The target was a putative DNA protection during starvation protein 2 from bacteria, possibly a single domain of it. The site in question was a largely helical surface, bordered by loop residues, where aromatic and charged side chains lay side by side.

Target sequence: MKNITEKMNLILADLHILGTKAQNYHWNIKGERFFEIHAKTEGYYDHLQEVYDALAERILQLGGRPLVTLKQILEVGRISEDASTDFNAKYVVENILKDFDFLRTEFKALSQMSEGDTTTVAFADEQVAFLDKETWMLRSFLGQGL

The starting design was a minibinder of 63 residues with two helices: GDDDDDDLTEEERELRALEDQAFKKLYEEFYRKNGKGSAKAALEFFEFMLKLRAELRKDFFEN

Computed backbone of the complex, before any changes:
Amino acid sequence: MKNITEKMNLILADLHILGTKAQNYHWNIKGERFFEIHAKTEGYYDHLQEVYDALAERILQLGGRPLVTLKQILEVGRISEDASTDFNAKYVVENILKDFDFLRTEFKALSQMSEGDTTTVAFADEQVAFLDKETWMLRSFLGQGL
Amino acid sequence: GDDDDDDLTEEERELRALEDQAFKKLYEEFYRKNGKGSAKAALEFFEFMLKLRAELRKDFFEN
């Protein structure tokens, strides 16, 4: 139980950091294939916010305490912040892929740790499925080049 | 590859220009119809654009 909500808080922090990265990528994307990335990163920010909210509420439902300060988030978050504002579509996609691959592994682990709690398993598996589809789409994007 | 801009032929540059013009219009239409704040719509639009770009490049190089 506490081991599961500790894992959830690690993921919660990573989701917040990645959401901030997605906003930066949305605001500052330049160059070739701009419109594809500008739209995609908006979609990612919105989705990550929905997952973040749902995860925090699930922590509470399980009797845990979600992280509530940026200091806590940065202390435990494992996804690296990105202060760069000068980048192109390839940079953005490669960095998102790296973070999505990490998150996929983390949600899979959460699913495996939550055996017997079908609600948490379903939530985590839904995120694994989302990340599988998105990483496939992003790799397809990279395969097209500019 | 990784250095596509530096290695592009005249033919590829023409294709990229046509794609950019088309995709700008599609993006403007998507935004006009849907606005901000729909993750599902934005992600579906990207999937559509990815497929369309693949089709345009196939037609361009086959003809």

All structures and binding effects here were computed rather than measured, and experiments might show otherwise. Each round applied one or more swaps to the parent sequence, meaning the best design up to that point, and was judged against it. Swaps always refer to binder residues. At the outset, the binder could not be placed reliably on the target.

## Round 1

The swaps Y27→H/R53→A/A54→S were predicted to be harmful. They shrank an aromatic side chain on the binder's first helix, and removed a positive charge and added a hydroxyl on the second. Neither version had a dependable placement, so contacts could not explain the loss. The parent sequence was kept.

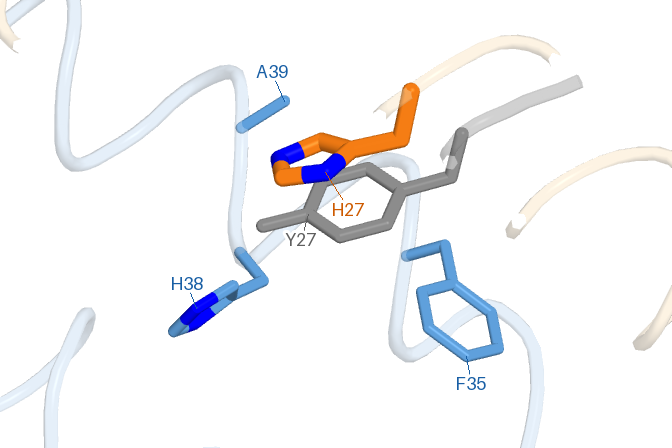
Y27→H near target F35, H38 and A39, with the old side chain in gray, the new one in orange and target residues in blue. Dashes in these pictures mark polar contacts in a single prediction; the discussion ignores those that don't recur across predictions.

## Round 2

For R16→L/R53→N, the predicted effect was negative, and the pair was dropped. Each binder helix gave up an arginine for a shorter, uncharged residue. With the binding geometry still unresolved, the loss could not be traced to either position.

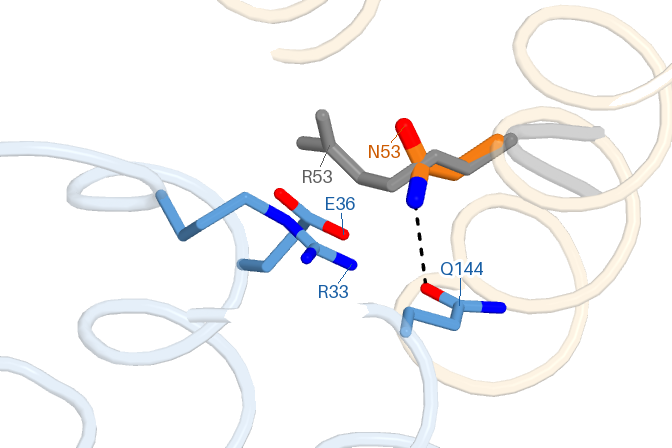
R53→N shown with target R33, E36 and Q144.

## Round 3

F23→L/F46→L brought a predicted loss and was discarded. One phenylalanine on each binder helix became leucine, which is hydrophobic but lacks the broad face of a ring. Reduced packing surface was a possible cause, although no trustworthy arrangement of the complex supported it.

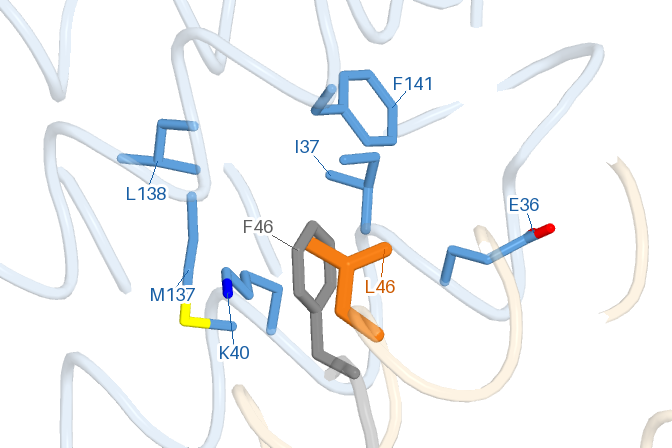
F46→L among target E36, K40, M137 and F141.

## Round 4

The single swap L43→G was predicted to be harmless, though no improvement. It removed a whole side chain from the second helix, and the binder's placement stayed uncertain. Leucine apparently contributed little here, but it remained in the parent sequence.

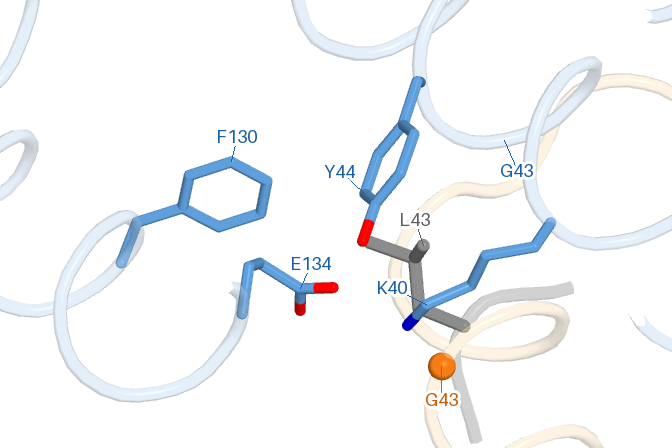
L43→G beside target K40, G43, Y44 and F130.

## Round 5

At the same position, L43→F was expected to enhance affinity. The binder now took up a defined position, with the new ring resting against target K40, G43, Y44, H47 and F130. Since glycine has no side chain, target G43 probably left a hollow among its larger neighbors, which phenylalanine could fill better than leucine or glycine. The swap entered the parent sequence.

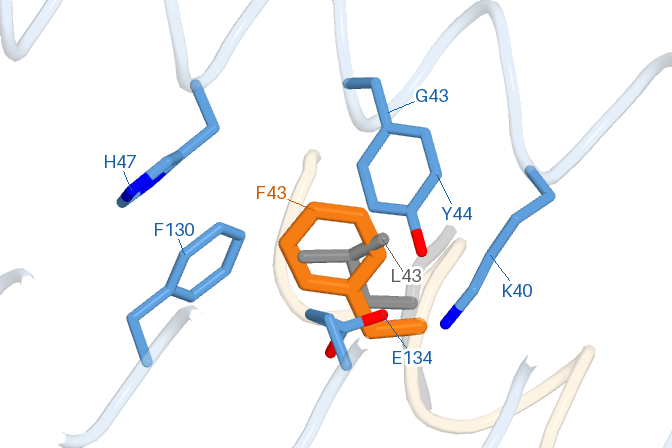
L43→F with target K40, G43, Y44, H47 and F130.

## Round 6

Y31→R/A42→N/M49→L gave a predicted gain. On the first helix, binder Y31 had formed a hydrogen bond to target E42, and arginine turned this into a salt bridge. On the second, binder N42 lay against target A39 and G43, which alanine had only grazed, while binder L49 retained methionine's contact with target E36. Packing was lost between binder D5 and target L146, and between binder Y27 and target A39.

Charge pairing and a closer fit may both have contributed, but their shares could not be separated. All three swaps were carried forward.

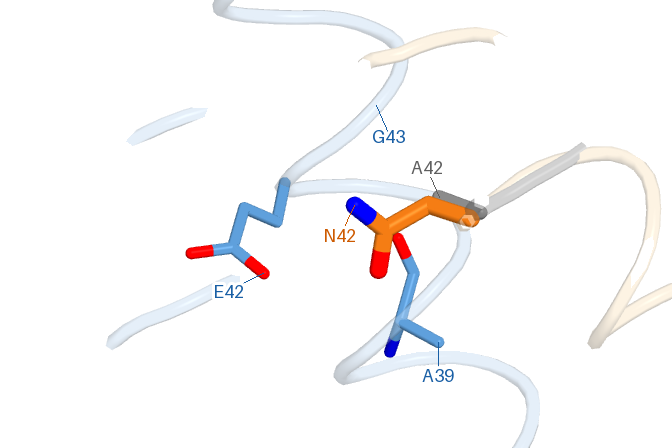
A42→N next to target A39, E42 and G43.

## Round 7

K24→F/N42→L was predicted to destabilize the complex severely. In the parent sequence, K24 on the first helix had leaned on target F35, and N42 on the second had met target A39 and G43. The variant no longer had a reliable placement. Bulky hydrophobic groups may have fitted poorly at either position, and both swaps were rejected.

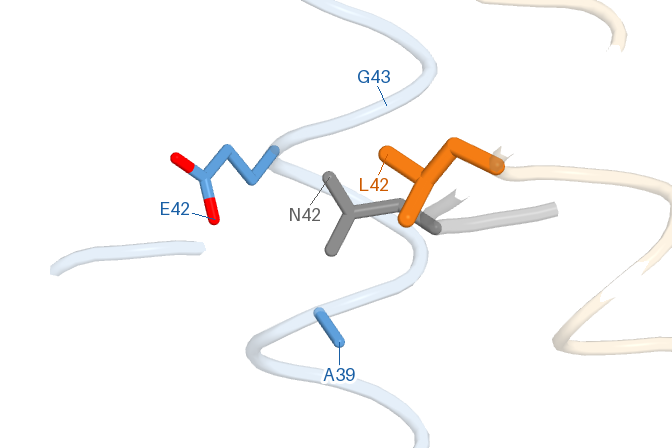
N42→L alongside target A39, E42 and G43.

## Round 8

A large predicted loss followed E47→L, on the second helix. Binder E47 had made a salt bridge with target K133 while touching target M137. Leucine preserved the methionine contact but could not pair with the lysine. Because the swap came alone, it showed that glutamate was strongly preferred to leucine here, probably for its charge. Glutamate stayed.

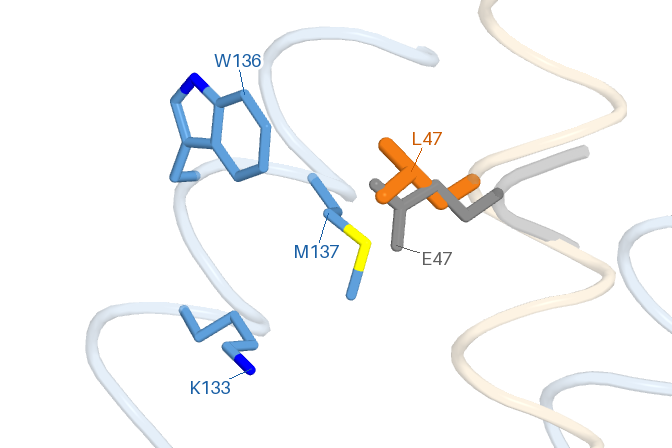
E47→L near target K133, W136 and M137.

## Round 9

R16→G/K36→H/F46→L was expected to reduce affinity sharply. Binder R16, on the first helix, had contacted target L146 and hydrogen-bonded to its backbone. Binder K36, in the connecting loop, had only brushed target E42 and D46, whereas binder F46, on the second helix, had nestled against target E36, K40, M137 and F141.

The variant could not be positioned with confidence and was set aside. F46→L had also featured in the loss of round 3, which hinted at a need for the ring, but neither round isolated it.

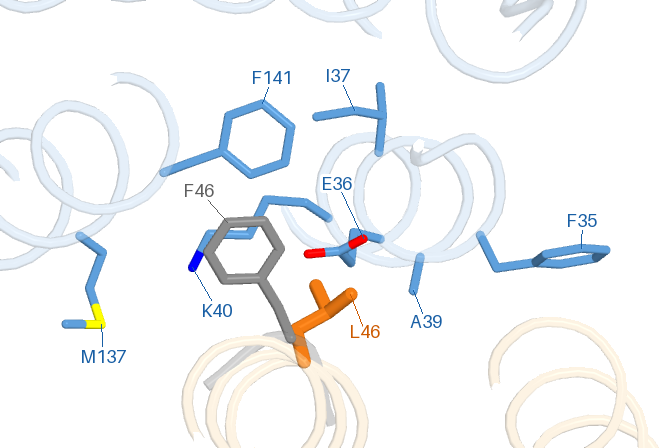
F46→L, with the variant laid onto the parent sequence's pose, near target E36, K40, M137 and F141.

## Round 10

D20→F/K36→R was predicted to stabilize the complex. Binder D20, on the first helix, had hydrogen-bonded to the backbone of target R33, but its negative charge sat close to that of target E36. Phenylalanine gave up the bond, removed the repulsion and settled against target E32 and F35. In the loop, binder R36 formed salt bridges with target E42 and D46, plausibly because its broad guanidinium group could span acids that lysine had scarcely reached.

Elsewhere, binder R16 gained contact with target E32, and binder R57 lost a hydrogen bond to the backbone of target Q144. Either swap could have driven the gain, and both were adopted.

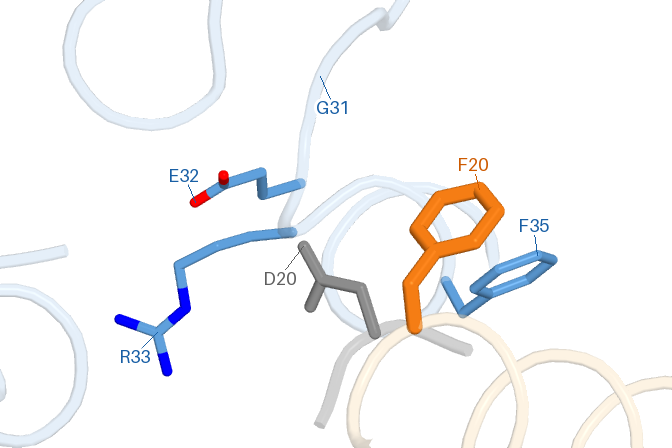
D20→F beside target E32, R33 and F35.

## Round 11

The predicted effect of F20→L/F23→Y, both on the first helix, was negative. Binder L20 still reached target F35 but no longer target E32, while binder Y23 met target F35 and E36 as phenylalanine had. Binder L50 also lost its packing against target S140 and Q144. New hydrogen bonds from binder R53 to the backbone of target Q144 and G145 apparently did not make up for the thinner packing, and the parent sequence stood.

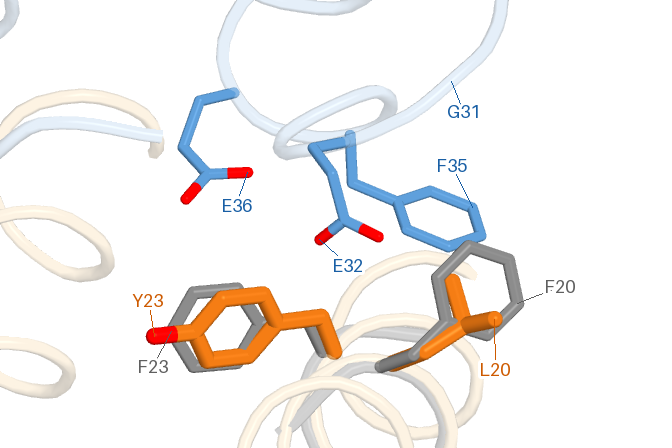
F20→L/F23→Y with target E32, F35 and E36.

## Round 12

D5→N/L50→M was predicted to be helpful, and both swaps were kept. Binder position 5, in the opening loop, had no lasting target contact in either form. On the second helix, binder M50 preserved leucine's packing against target S140 and F141 and its backbone hydrogen bond to target Q144, though it no longer packed against that glutamine.

Binder R53 gained hydrogen bonds to the backbone of target Q144 and G145, while binder F45 lost touch with target A39. Flexible methionine may have allowed those bonds without sacrificing contact with target S140, although removing a negative charge at position 5 could also have mattered.

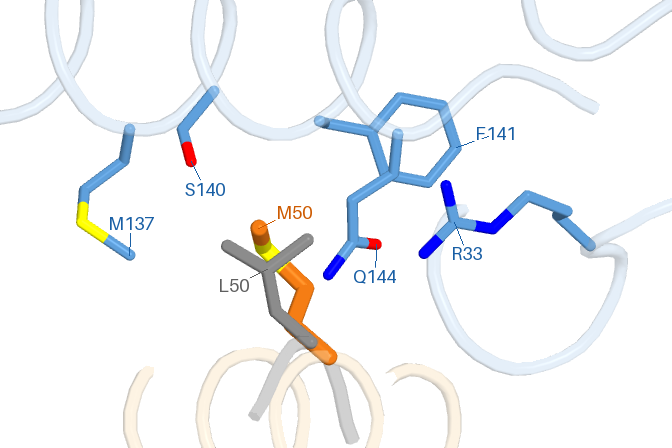
L50→M among target M137, S140, F141 and Q144.

## Round 13

A39→L/F43→Y/R53→H, all on the second helix, was predicted to be very harmful. Binder A39 had fitted against target G43 and H47, next to the patch occupied by binder F43. Binder R53 had lain along target R33 and Q144 and bonded to the nearby target backbone. The variant lost its defined placement and was rejected. Crowding by leucine, burial of the tyrosine hydroxyl and histidine's shorter reach were all possible causes.

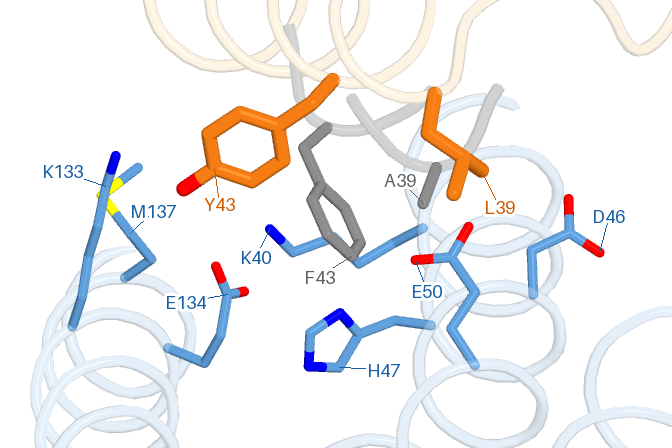
A39→L/F43→Y, with the variant laid onto the parent sequence's pose, near target K40, D46, H47 and E134.

## Round 14

F23→H/R53→E produced a predicted loss and was not retained. Binder H23 kept contact with target F35 but not E36. Binder E53 still touched target R33 and Q144 and ended the proximity of two positive charges, yet it could not donate arginine's hydrogen bonds to the target backbone. Binder R16 also lost its bond to target L146, and binder F43 its contact with target H47. The backbone bonds may have been worth more than relief from repulsion.

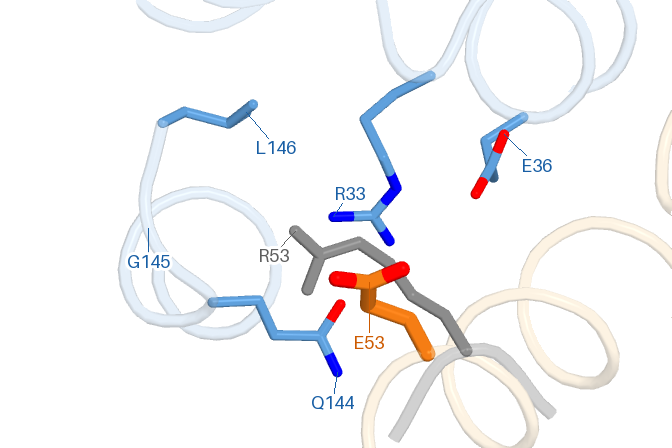
R53→E near target R33, Q144 and G145.

## Round 15

With E19→V/F23→H, predicted binding was essentially unchanged, so the parent sequence was kept. On the first helix, binder position 19 made no persistent target contact before or after. This time binder H23 touched both target F35 and E36 and hydrogen-bonded to the latter. Binder F20 picked up contact with target E32, while binder N42 lost its hold on target E42 and G43. Histidine's acceptability here suggested that R53→E had been the costlier swap in round 14.

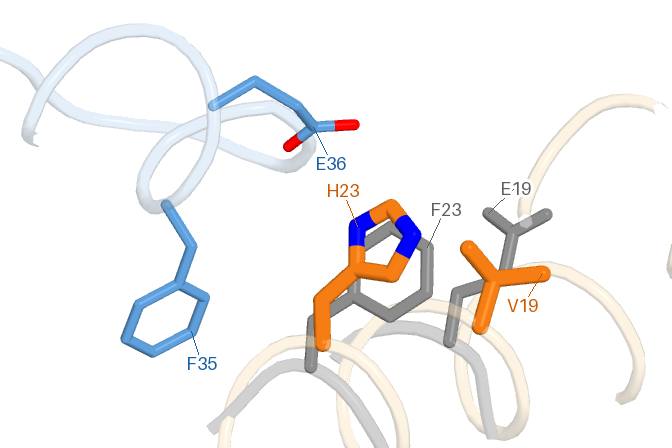
E19→V/F23→H beside target F35 and E36.

## Round 16

R16→K/Y27→W was expected to reduce affinity greatly. On the first helix, binder R16 had combined a salt bridge to target E32 with a hydrogen bond to the backbone of target L146, and binder Y27 had rested against target F35 and H38. No dependable complex emerged for the variant, which was discarded. Although both swaps looked conservative, lysine may have failed to serve both partners, or tryptophan may have been too large.

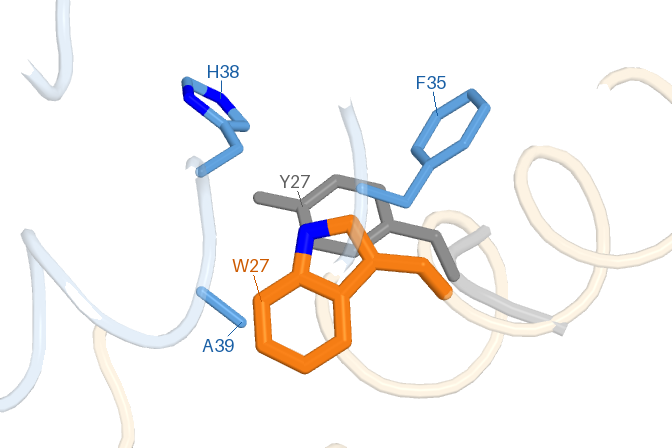
Y27→W, with the variant laid onto the parent sequence's pose, near target F35, H38 and A39.

## Round 17

The charge reversal D59→K was predicted to be neutral and was not adopted. Neither side chain, late in the binder's second helix, engaged the target consistently. The hydrogen bond from binder N42 to target E42 disappeared, as in round 15, which suggested that it was dispensable.

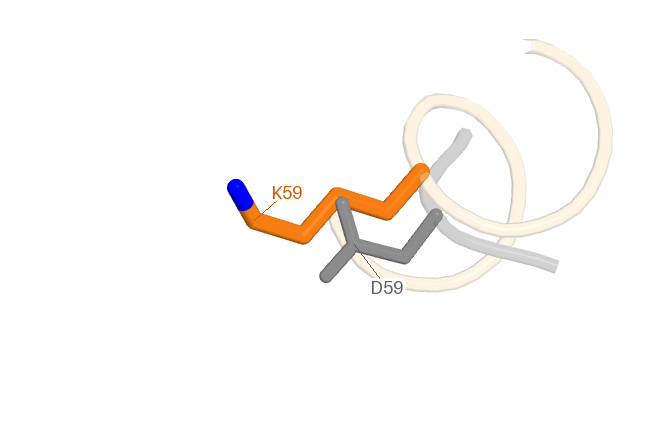
D59→K, with no target residue close enough to be drawn.

## Round 18

G1→D/A22→V had no appreciable predicted effect. Binder position 1, at the chain's tip, and position 22, in the first helix, lacked sustained target contacts in both versions, which probably explained their tolerance. The parent sequence remained as it was.

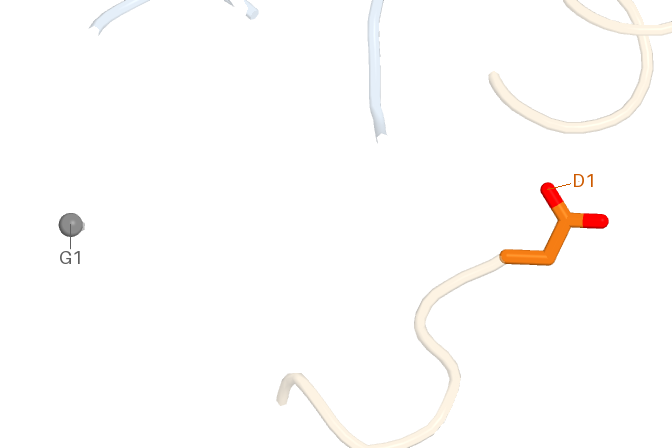
G1→D, with the old binder laid onto the new pose and no target residue close enough to be drawn.

## The resulting interface

The best design overall came from round 12: GDDDNDDLTEEERELRALEFQAFKKLYEEFRRKNGRGSAKANFEFFEFLMKLRAELRKDFFEN

It carried D5→N/D20→F/Y31→R/K36→R/A42→N/L43→F/M49→L/L50→M. Together these swaps gave a large predicted gain over the start and a confidently modelled interface.

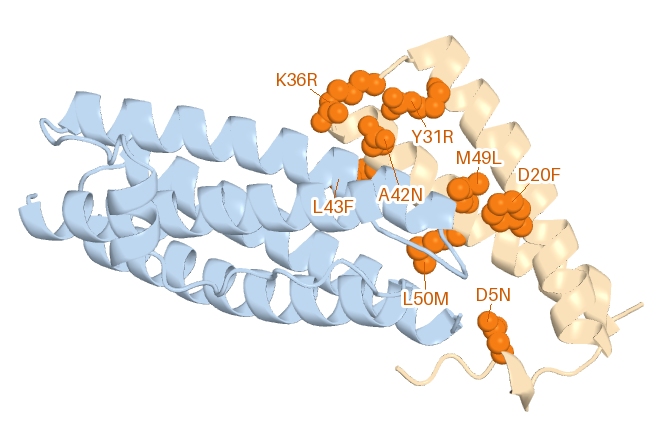
The whole final complex, with the target in pale blue, the binder in pale orange and side chains that differ from the start as orange spheres.

The predictions favored hydrophobic packing from both binder helices. The clearest case was phenylalanine at binder position 43, set over target G43 among Y44, H47 and F130. Binder F46 and M50 extended the packing to target F141, while binder F20, F23, K24, Y27 and L49 gathered around target F35. Compact residues, alanine at binder position 39 and asparagine at 42, suited the close approach to the target helix.

Around this packing, the predictions favored complementary polar groups: arginines at binder positions 31 and 36 for the acidic patch of target E42 and D46, and at 16 and 53 for the backbone at the target's C terminus. Glutamate was preferred to leucine at binder position 47, although its salt bridge to target K133 was absent from the final model.

Only positions 43 and 47 of this interface were tested singly, so the other preferences were inferred from combined swaps. With that caution, the predictions argued against replacing the binder's phenylalanines with leucine, placing bulkier groups at 24, 27, 39, 42 or 43, or giving up the charged side chains at 16, 47 and 53.